Substitutions in a nanobody against a YgiT-type zinc finger protein

Target, the YgiT-type zinc finger protein from Sporolactobacillus: MLLVKQQKVQRHESTCICGEHAEFRYGTRDFFIGTRKITVQNIPHFYCSRCNKAYYDSNLPVDKLLRYAYLNNMDEIDWNNKERYI

Starting nanobody, numbered sequentially along the chain: EVQLVESGGGLVQPGGSLRLSCAASDYLGSIFFMGWYRQAPGKGREFVAAIFLFGETNYADSVKGRFTISRDNSKNTVYLQMNSLRAEDTAVYYCAATTLSNLDYYYWGQGTQVTVSS

Backbone model:
Amino acid sequence: MLLVKQQKVQRHESTCICGEHAEFRYGTRDFFIGTRKITVQNIPHFYCSRCNKAYYDSNLPVDKLLRYAYLNNMDEIDWNNKERYI
Amino acid sequence: EVQLVESGGGLVQPGGSLRLSCAASDYLGSIFFMGWYRQAPGKGREFVAAIFLFGETNYADSVKGRFTISRDNSKNTVYLQMNSLRAEDTAVYYCAATTLSNLDYYYWGQGTQVTVSS
Repeated sequence: MLLVKQQKVQRHESTCICGEHAEFRYGTRDFFIGTRKITVQNIPHFYCSRCNKAYYDSNLPVDKLLRYAYLNNMDEIDWNNKERYI
Repeated sequence: EVQLVESGGGLVQPGGSLRLSCAASDYLGSIFFMGWYRQAPGKGREFVAAIFLFGETNYADSVKGRFTISRDNSKNTVYLQMNSLRAEDTAVYYCAATTLSNLDYYYWGQGTQVTVSS
């Protein structure tokens, strides 16, 4: 809880808020939005196994793909096919 | 780190109205999804209503037509207008949000009590 201000200035997606390295990977993540579960396959993310948290590169359109799936009532969507949708 | 502060809870008679507010502050990224969950005594936390960054809204079936979520022009504050309140709406209402950098992680407020009782 201490030094939150320092974390917001210096933290990169590959560094979890707990201080551990978050390992980059491609994999499947479930997003629970309201009453819906949307599964995104093959999504690039940084994962911290200590905290079970995922972080996403803000330069990649992860949010746009997830929003597309939500608005089009898709329960699953594949990152490898993103050019078809966004 | 996102900080969420709820307000507007209270005691109200059945059929009455309340308006909840949730302000987001001290965060590094844009809010992607922001809304309300509630938890009645002895029960799990359930979804109530939310609004996406781009304005699309979503409601639980149990509150459709009675509750309305909205956002002010600054987009850092969301409101929940609760009309036609019933005893079963009694719960602690929690503001929740996800950010663009942390899309599948929920930040939670402290909660505000809503009690609907005669």

All structures and outcomes here are computed predictions, not measurements.

1. Is complex formation predicted to be favoured or disfavoured by Phe33Leu/Phe52Arg/Asp104Leu? Disfavoured, and the mutant has no reliable pose. In the parent (the best design so far), both phenylalanines rest on target Ile33, while Asp104 forms a salt bridge with target Arg29. Losing aromatic surface or the charge pair could each be responsible.

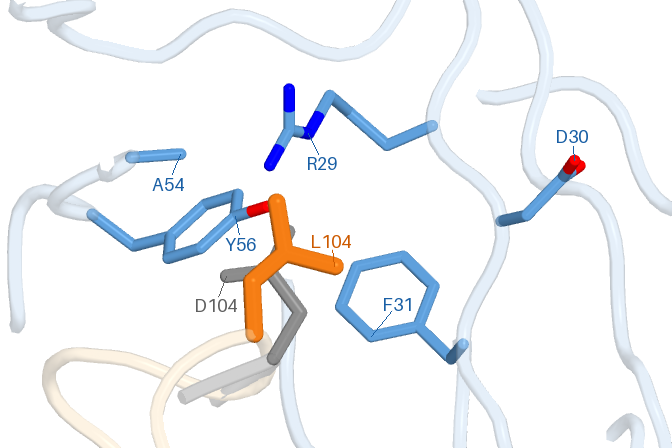
Asp104Leu is overlaid on the parent's pose near target Arg29, Phe31 and Tyr56, with the old side chain gray, the new one orange and target residues blue. Only one of the repeated predictions is pictured each time, with dashes for its possible hydrogen bonds; the description keeps to bonds found in a majority of the models.

2. Is predicted binding diminished in the Tyr105Phe mutant? Yes, diminished. The parent's Tyr105, in CDR3, lies against target Lys53. Only a hydroxyl is removed, yet the mutant cannot be placed with confidence, and that contact does not explain why.

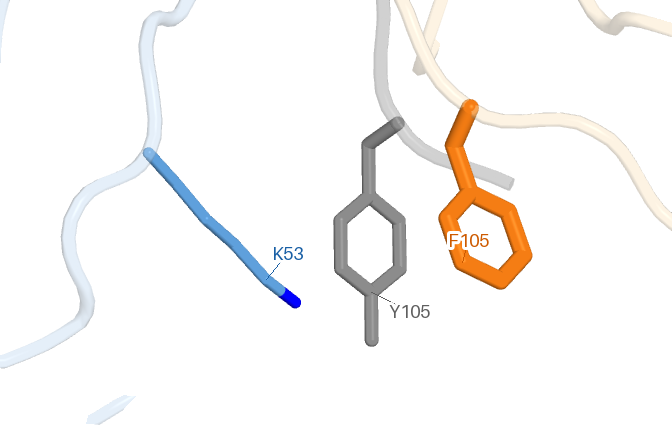
Tyr105Phe is shown beside target Lys53.

3. Should I expect Phe33Thr/Phe54Tyr/Asp104Gly to leave binding intact, or change it? Expect a change for the worse, with no dependable pose. The substitutions shrink the side chain on target Ile33, add a hydroxyl to the ring on target Arg67 and remove the acid paired with target Arg29. Their effects cannot be separated.

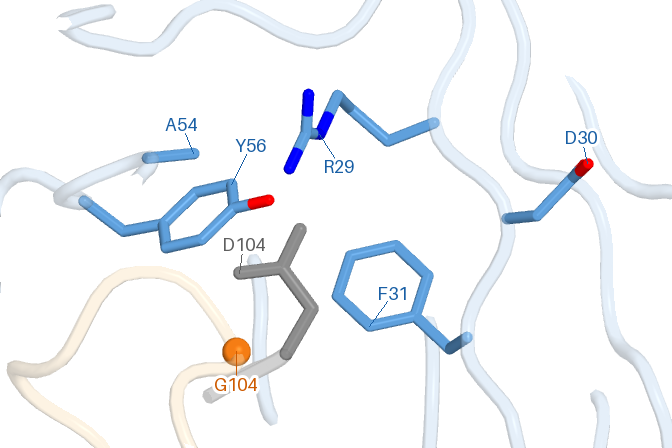
Asp104Gly is overlaid on the parent's pose near target Arg29, Phe31 and Tyr56.

4. Does Asn102Asp push the predicted affinity up or down? Down. The parent's Asn102, in CDR3, sits against target Tyr55, while the mutant's placement is uncertain. Aspartate has nearly the same shape, so its charge or its lack of a side-chain hydrogen-bond donor may be the difficulty.

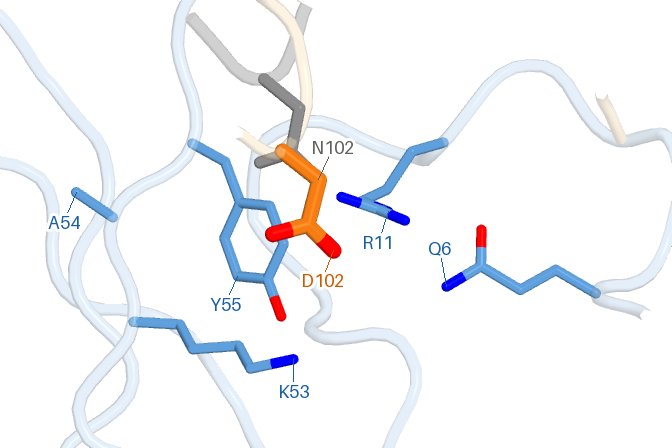
Asn102Asp is shown with target Arg11, Lys53 and Tyr55.

5. How does the Tyr106Thr mutant compare with the parent in predicted affinity? It far outperforms it and becomes the new parent. Tyr106, in CDR3, hydrogen-bonds to the backbone of target Phe32. Threonine bonds there too, and also bonds to and nestles against target Gly34, perhaps because a short side chain lets the loop approach this strand.

The pose shifts as well. Binder Phe32 gains contact with target Arg67, binder Phe33 with target Tyr70, and framework Tyr37 with target Gly34. Binder Phe47 leaves target Gly34 and Thr35, and binder Phe52 leaves target Ile33.

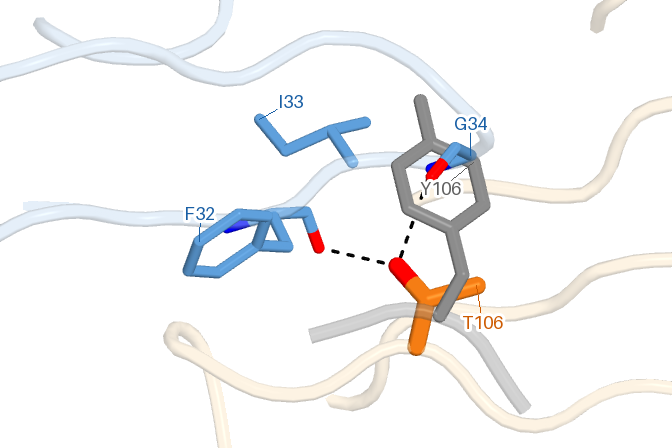
Tyr106Thr is shown with target Phe32, Ile33 and Gly34, the earlier binder overlaid on the mutant's pose.

6. Does the prediction favour or disfavour complex formation with Phe52Ile/Thr98Leu/Leu100Ser? It strongly disfavours it, and no convincing pose emerges. The parent's Phe52 covers Arg67, Tyr70 and Leu71 on a target helix, its Leu100 meets target Asp63, and its Thr98 only grazes target residues 32 to 34. Lost packing at 52 or 100, or crowding at 98, could contribute.

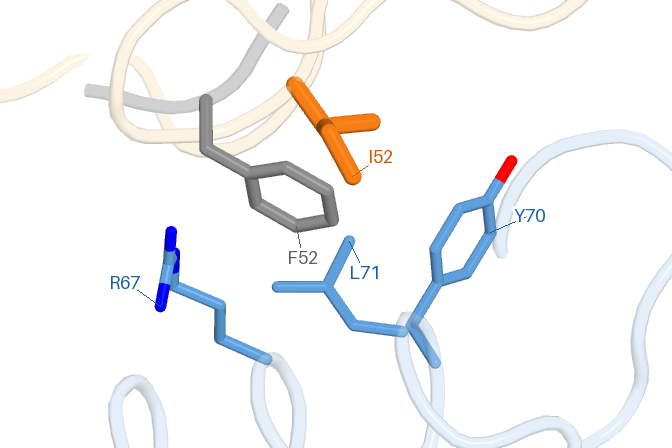
Phe52Ile is shown with target Arg67, Tyr70 and Leu71.

7. Is predicted binding diminished in the Phe33Ser mutant? Yes, greatly, and the pose becomes unreliable. The parent's Phe33, in CDR1, spans target Ile33, Gly34 and Tyr70, linking strand and helix. Small, polar serine probably cannot fill that space. This fits the earlier mutants carrying leucine or threonine here, though both had other substitutions.

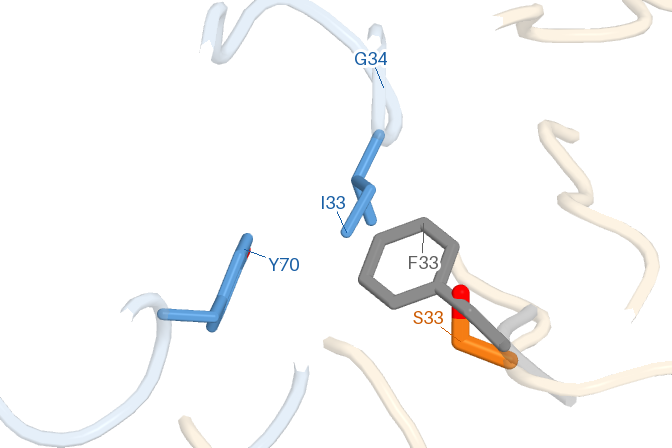
Phe33Ser is overlaid on the parent's pose near target Ile33, Gly34 and Tyr70.

8. Should I expect Asn58Gly to preserve binding, or alter it? Expect it to weaken. Asn58, in CDR2, only brushes target Tyr70 and Leu71, and glycine makes no lasting contact, although binder Tyr37 gains a hydrogen bond to target Tyr70. So light a contact explains little; added backbone flexibility may matter.

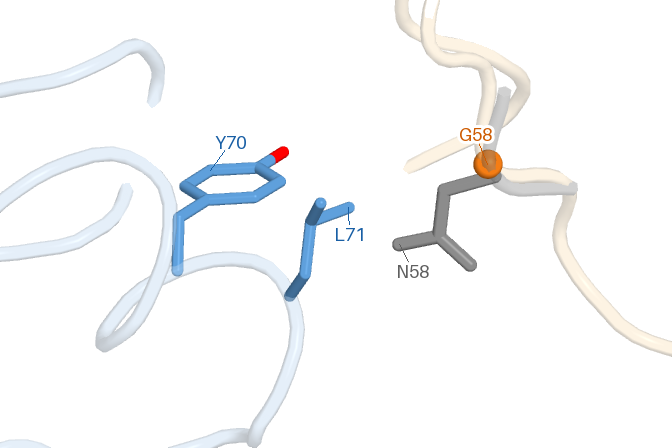
Asn58Gly is shown with target Tyr70 and Leu71.

9. Does Asp104Glu move the modelled affinity up or down? Sharply up, and the substitution is carried forward. Since the pose shifted, Asp104 has rested only on target Phe31. Glutamate keeps that contact, forms a salt bridge with target Arg29, and both packs against and hydrogen-bonds to target Tyr56. The backbones of binder residues 104 and 106 also bond to that of target Phe32. The extra methylene apparently gives the acid the reach it needs.

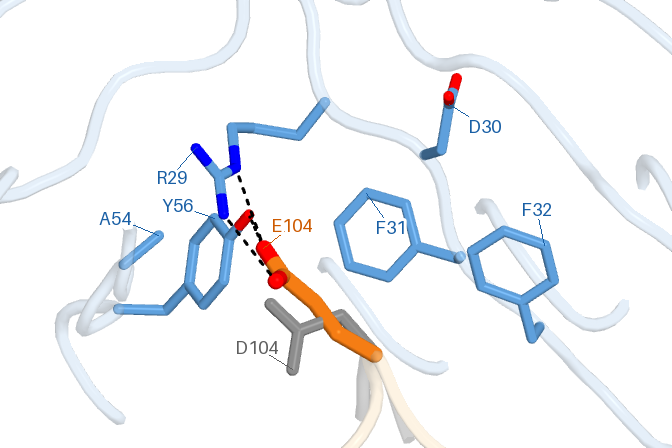
Asp104Glu is shown with target Arg29, Phe31, Phe32 and Tyr56.

10. How does the Glu104Lys mutant compare with the parent in expected affinity? It falls far short. Lysine still lies against target Phe31 and Tyr56, but the salt bridge and the hydrogen bonds of position 104 vanish, as does the bond between the backbones of binder Thr106 and target Phe32. Length without negative charge seems insufficient.

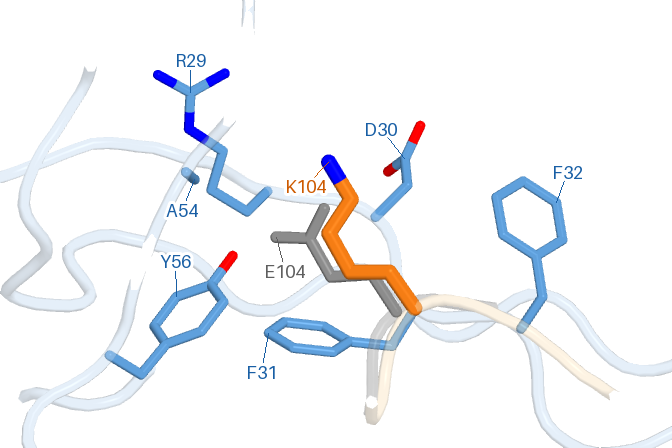
Glu104Lys is shown with target Arg29, Phe31 and Tyr56.

11. Is complex formation predicted to be favoured or disfavoured by Glu56Ser? Neither; it is about the same, and the parent is kept. Binder Glu56, in CDR2, forms a salt bridge with target Arg67, whereas serine merely skims target Arg67 and Leu71. Binder Thr106 also loses its main-chain bond to target Phe32. Apparently not every salt bridge adds much, perhaps because water competes for this one.

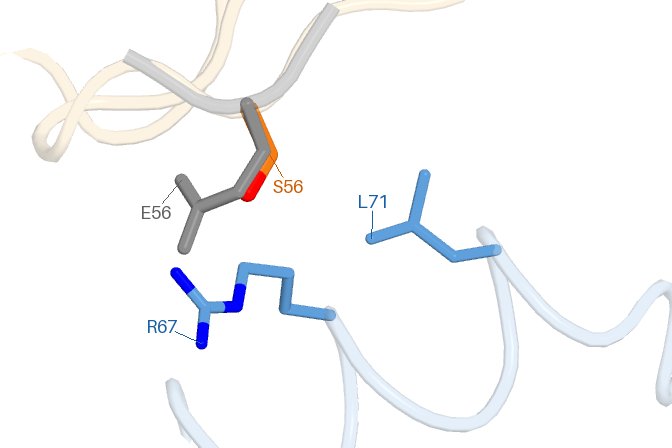
Glu56Ser is shown with target Arg67 and Leu71.

12. Is computed binding diminished in the Glu104Arg mutant? Yes, severely. Arginine stays on target Phe31 and hydrogen-bonds to the backbone of target Asp30, but it gives up target Tyr56 and puts a positive charge beside target Arg29. Binder Phe32 and Thr98 gain contact with target Ile33, evidently without compensating. As with lysine, the charge looks unsuited to this site.

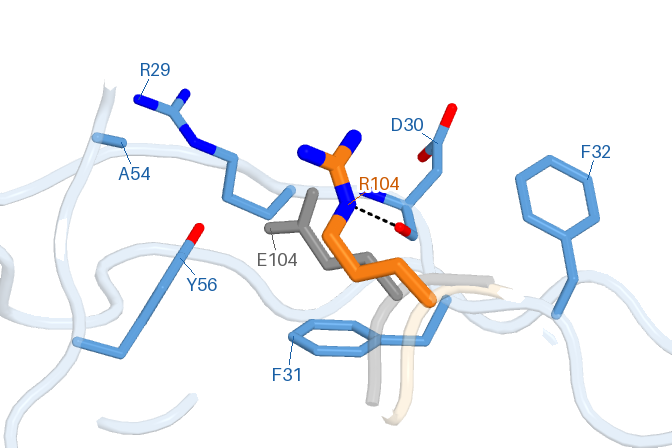
Glu104Arg is shown with target Arg29, Asp30, Phe31 and Tyr56.

13. Should I expect Phe32Trp/Leu103Tyr/Thr106Ala to leave binding intact, or change it? Expect a change for the worse. Binder Trp32 keeps target Asp63, Leu66 and Arg67 and adds target Ile33, while binder Tyr103 retains leucine's partners. Ala106 touches target Phe32 but loses threonine's hydrogen bonds to the strand. That loss is a plausible cause, though the larger rings cannot be excluded.

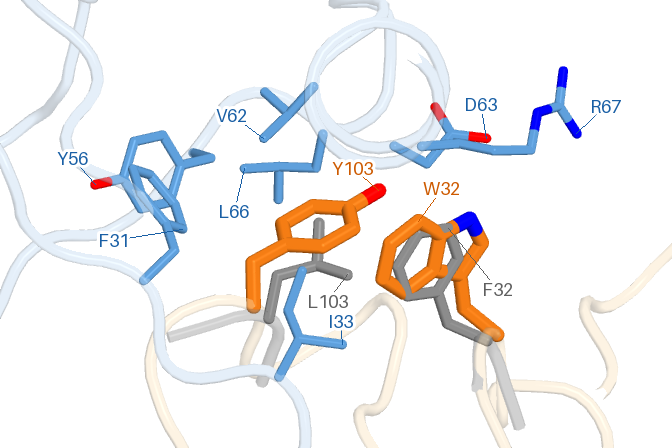
Phe32Trp and Leu103Tyr are shown with target Phe31, Ile33, Val62, Asp63, Leu66 and Arg67.

14. Does Phe54Gln push the predicted affinity up or down? Neither direction, it seems, so the parent stays. Both side chains at this CDR2 position make only glancing contact with target Arg67, suggesting that the ring contributes little in this pose. The main-chain bond from binder Thr106 to target Phe32 again disappears without evident cost.

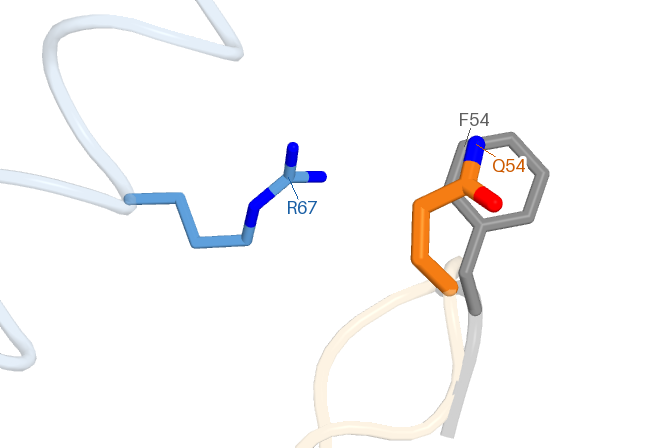
Phe54Gln is shown beside target Arg67.

15. How does the Phe52Tyr mutant compare with the parent in modelled affinity? It falls far below it. Tyrosine keeps target Tyr70 and Leu71 but loses target Arg67. Elsewhere, binder Phe32 gains target Ile33, but binder Phe33, Tyr37 and Leu103 lose contacts with target Gly34, Thr35 and Asp63, respectively. The hydroxyl may fit poorly against the helix and unsettle the wider interface.

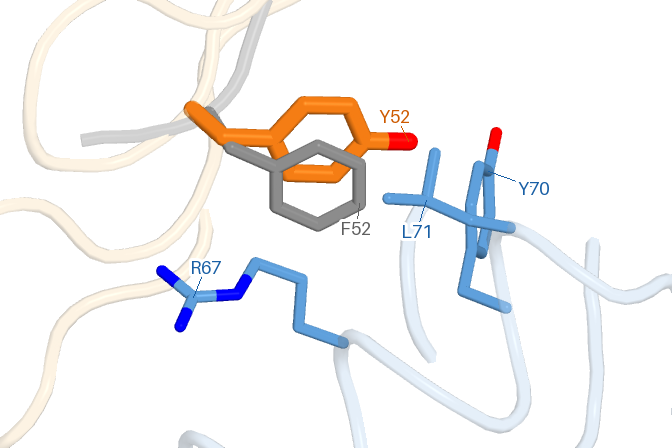
Phe52Tyr is shown with target Arg67, Tyr70 and Leu71.

16. Does the prediction favour or disfavour complex formation with Asn58Glu/Thr98Val/Tyr105Arg? It favours it, and this mutant becomes the parent. Binder Glu58 lies against target Tyr70 and hydrogen-bonds to it, where asparagine only came close. Binder Val98, with a methyl replacing threonine's hydroxyl, settles onto hydrophobic target Ile33. Binder Arg105, like the tyrosine, scarcely meets target Phe32. The gains appear to outweigh lost contacts with target Gly34 and Thr35, but no single substitution can be credited.

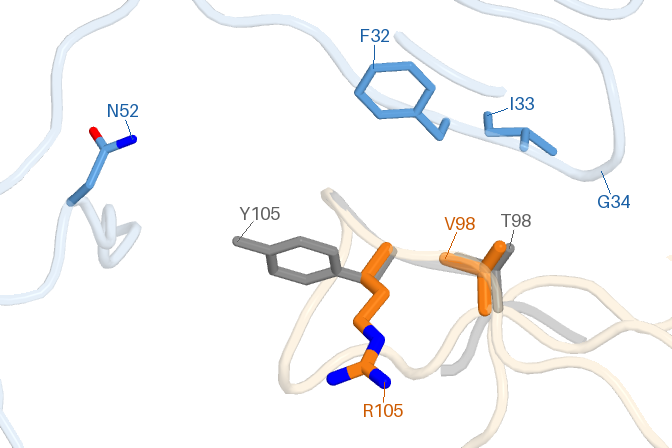
Thr98Val and Tyr105Arg are shown with target Phe32, Ile33, Gly34 and Asn52.

17. Is predicted binding diminished in the Leu103His mutant? Yes, diminished. Leu103, in CDR3, sits among target Phe31, Val62, Asp63 and Leu66. Histidine loses Asp63 and presents a polar ring to the remaining hydrophobic residues. Leucine probably fits better, which is also consistent with the mutant carrying tyrosine here.

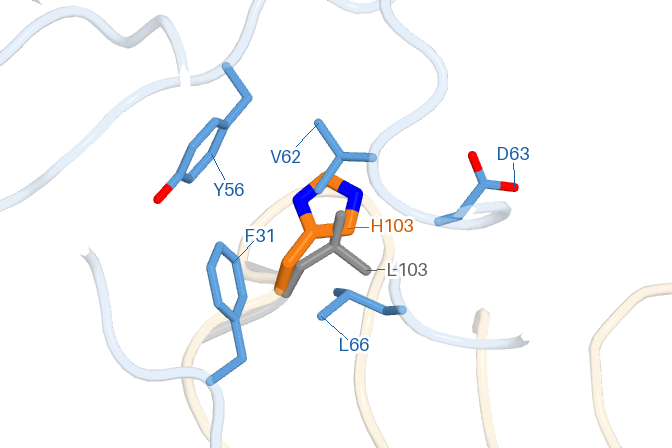
Leu103His is shown with target Phe31, Val62, Asp63 and Leu66.

The best design overall is mutant 16, which carries Asn58Glu/Thr98Val/Asp104Glu/Tyr105Arg/Tyr106Thr. It is predicted to bind far better than the starting nanobody, with a confidently modelled interface.

Final sequence: EVQLVESGGGLVQPGGSLRLSCAASDYLGSIFFMGWYRQAPGKGREFVAAIFLFGETEYADSVKGRFTISRDNSKNTVYLQMNSLRAEDTAVYYCAAVTLSNLERTYWGQGTQVTVSS

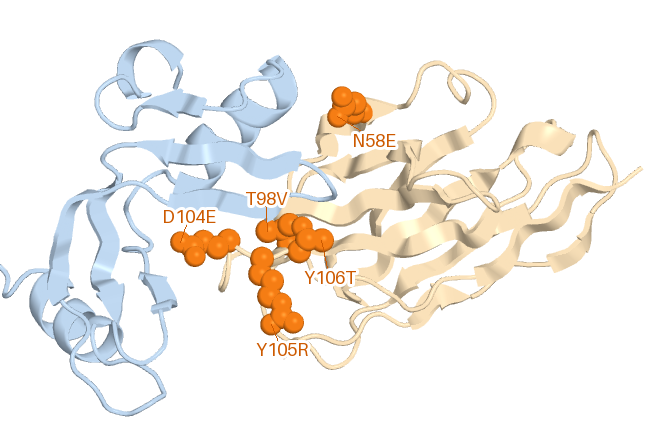
The final complex is shown with the target pale blue, the binder pale orange and the side chains that differ from the start as orange spheres.

The predictions favour a binder that engages both the target's strand around residues 29 to 33 and its helical face from 62 to 71. Along the strand, they favour glutamate at binder 104, long enough to reach target Arg29 and Tyr56, and a small hydrogen-bonding threonine at binder 106 against the backbone of target Phe32 and Gly34. On the helical side, they favour phenylalanine at binder 33 and 52, around target Tyr70, and leucine at binder 103, against target Phe31, Val62 and Leu66. Binder Phe32, Glu58 and Val98 add contacts, though none is tested alone, while binder 54 and 56 tolerate the polar replacements tried.

The predictions argue against a positive charge at binder 104, serine at 33, tyrosine at 52, histidine at 103 and glycine at 58. In the starting pose, they also disfavour aspartate at 102 and phenylalanine at 105.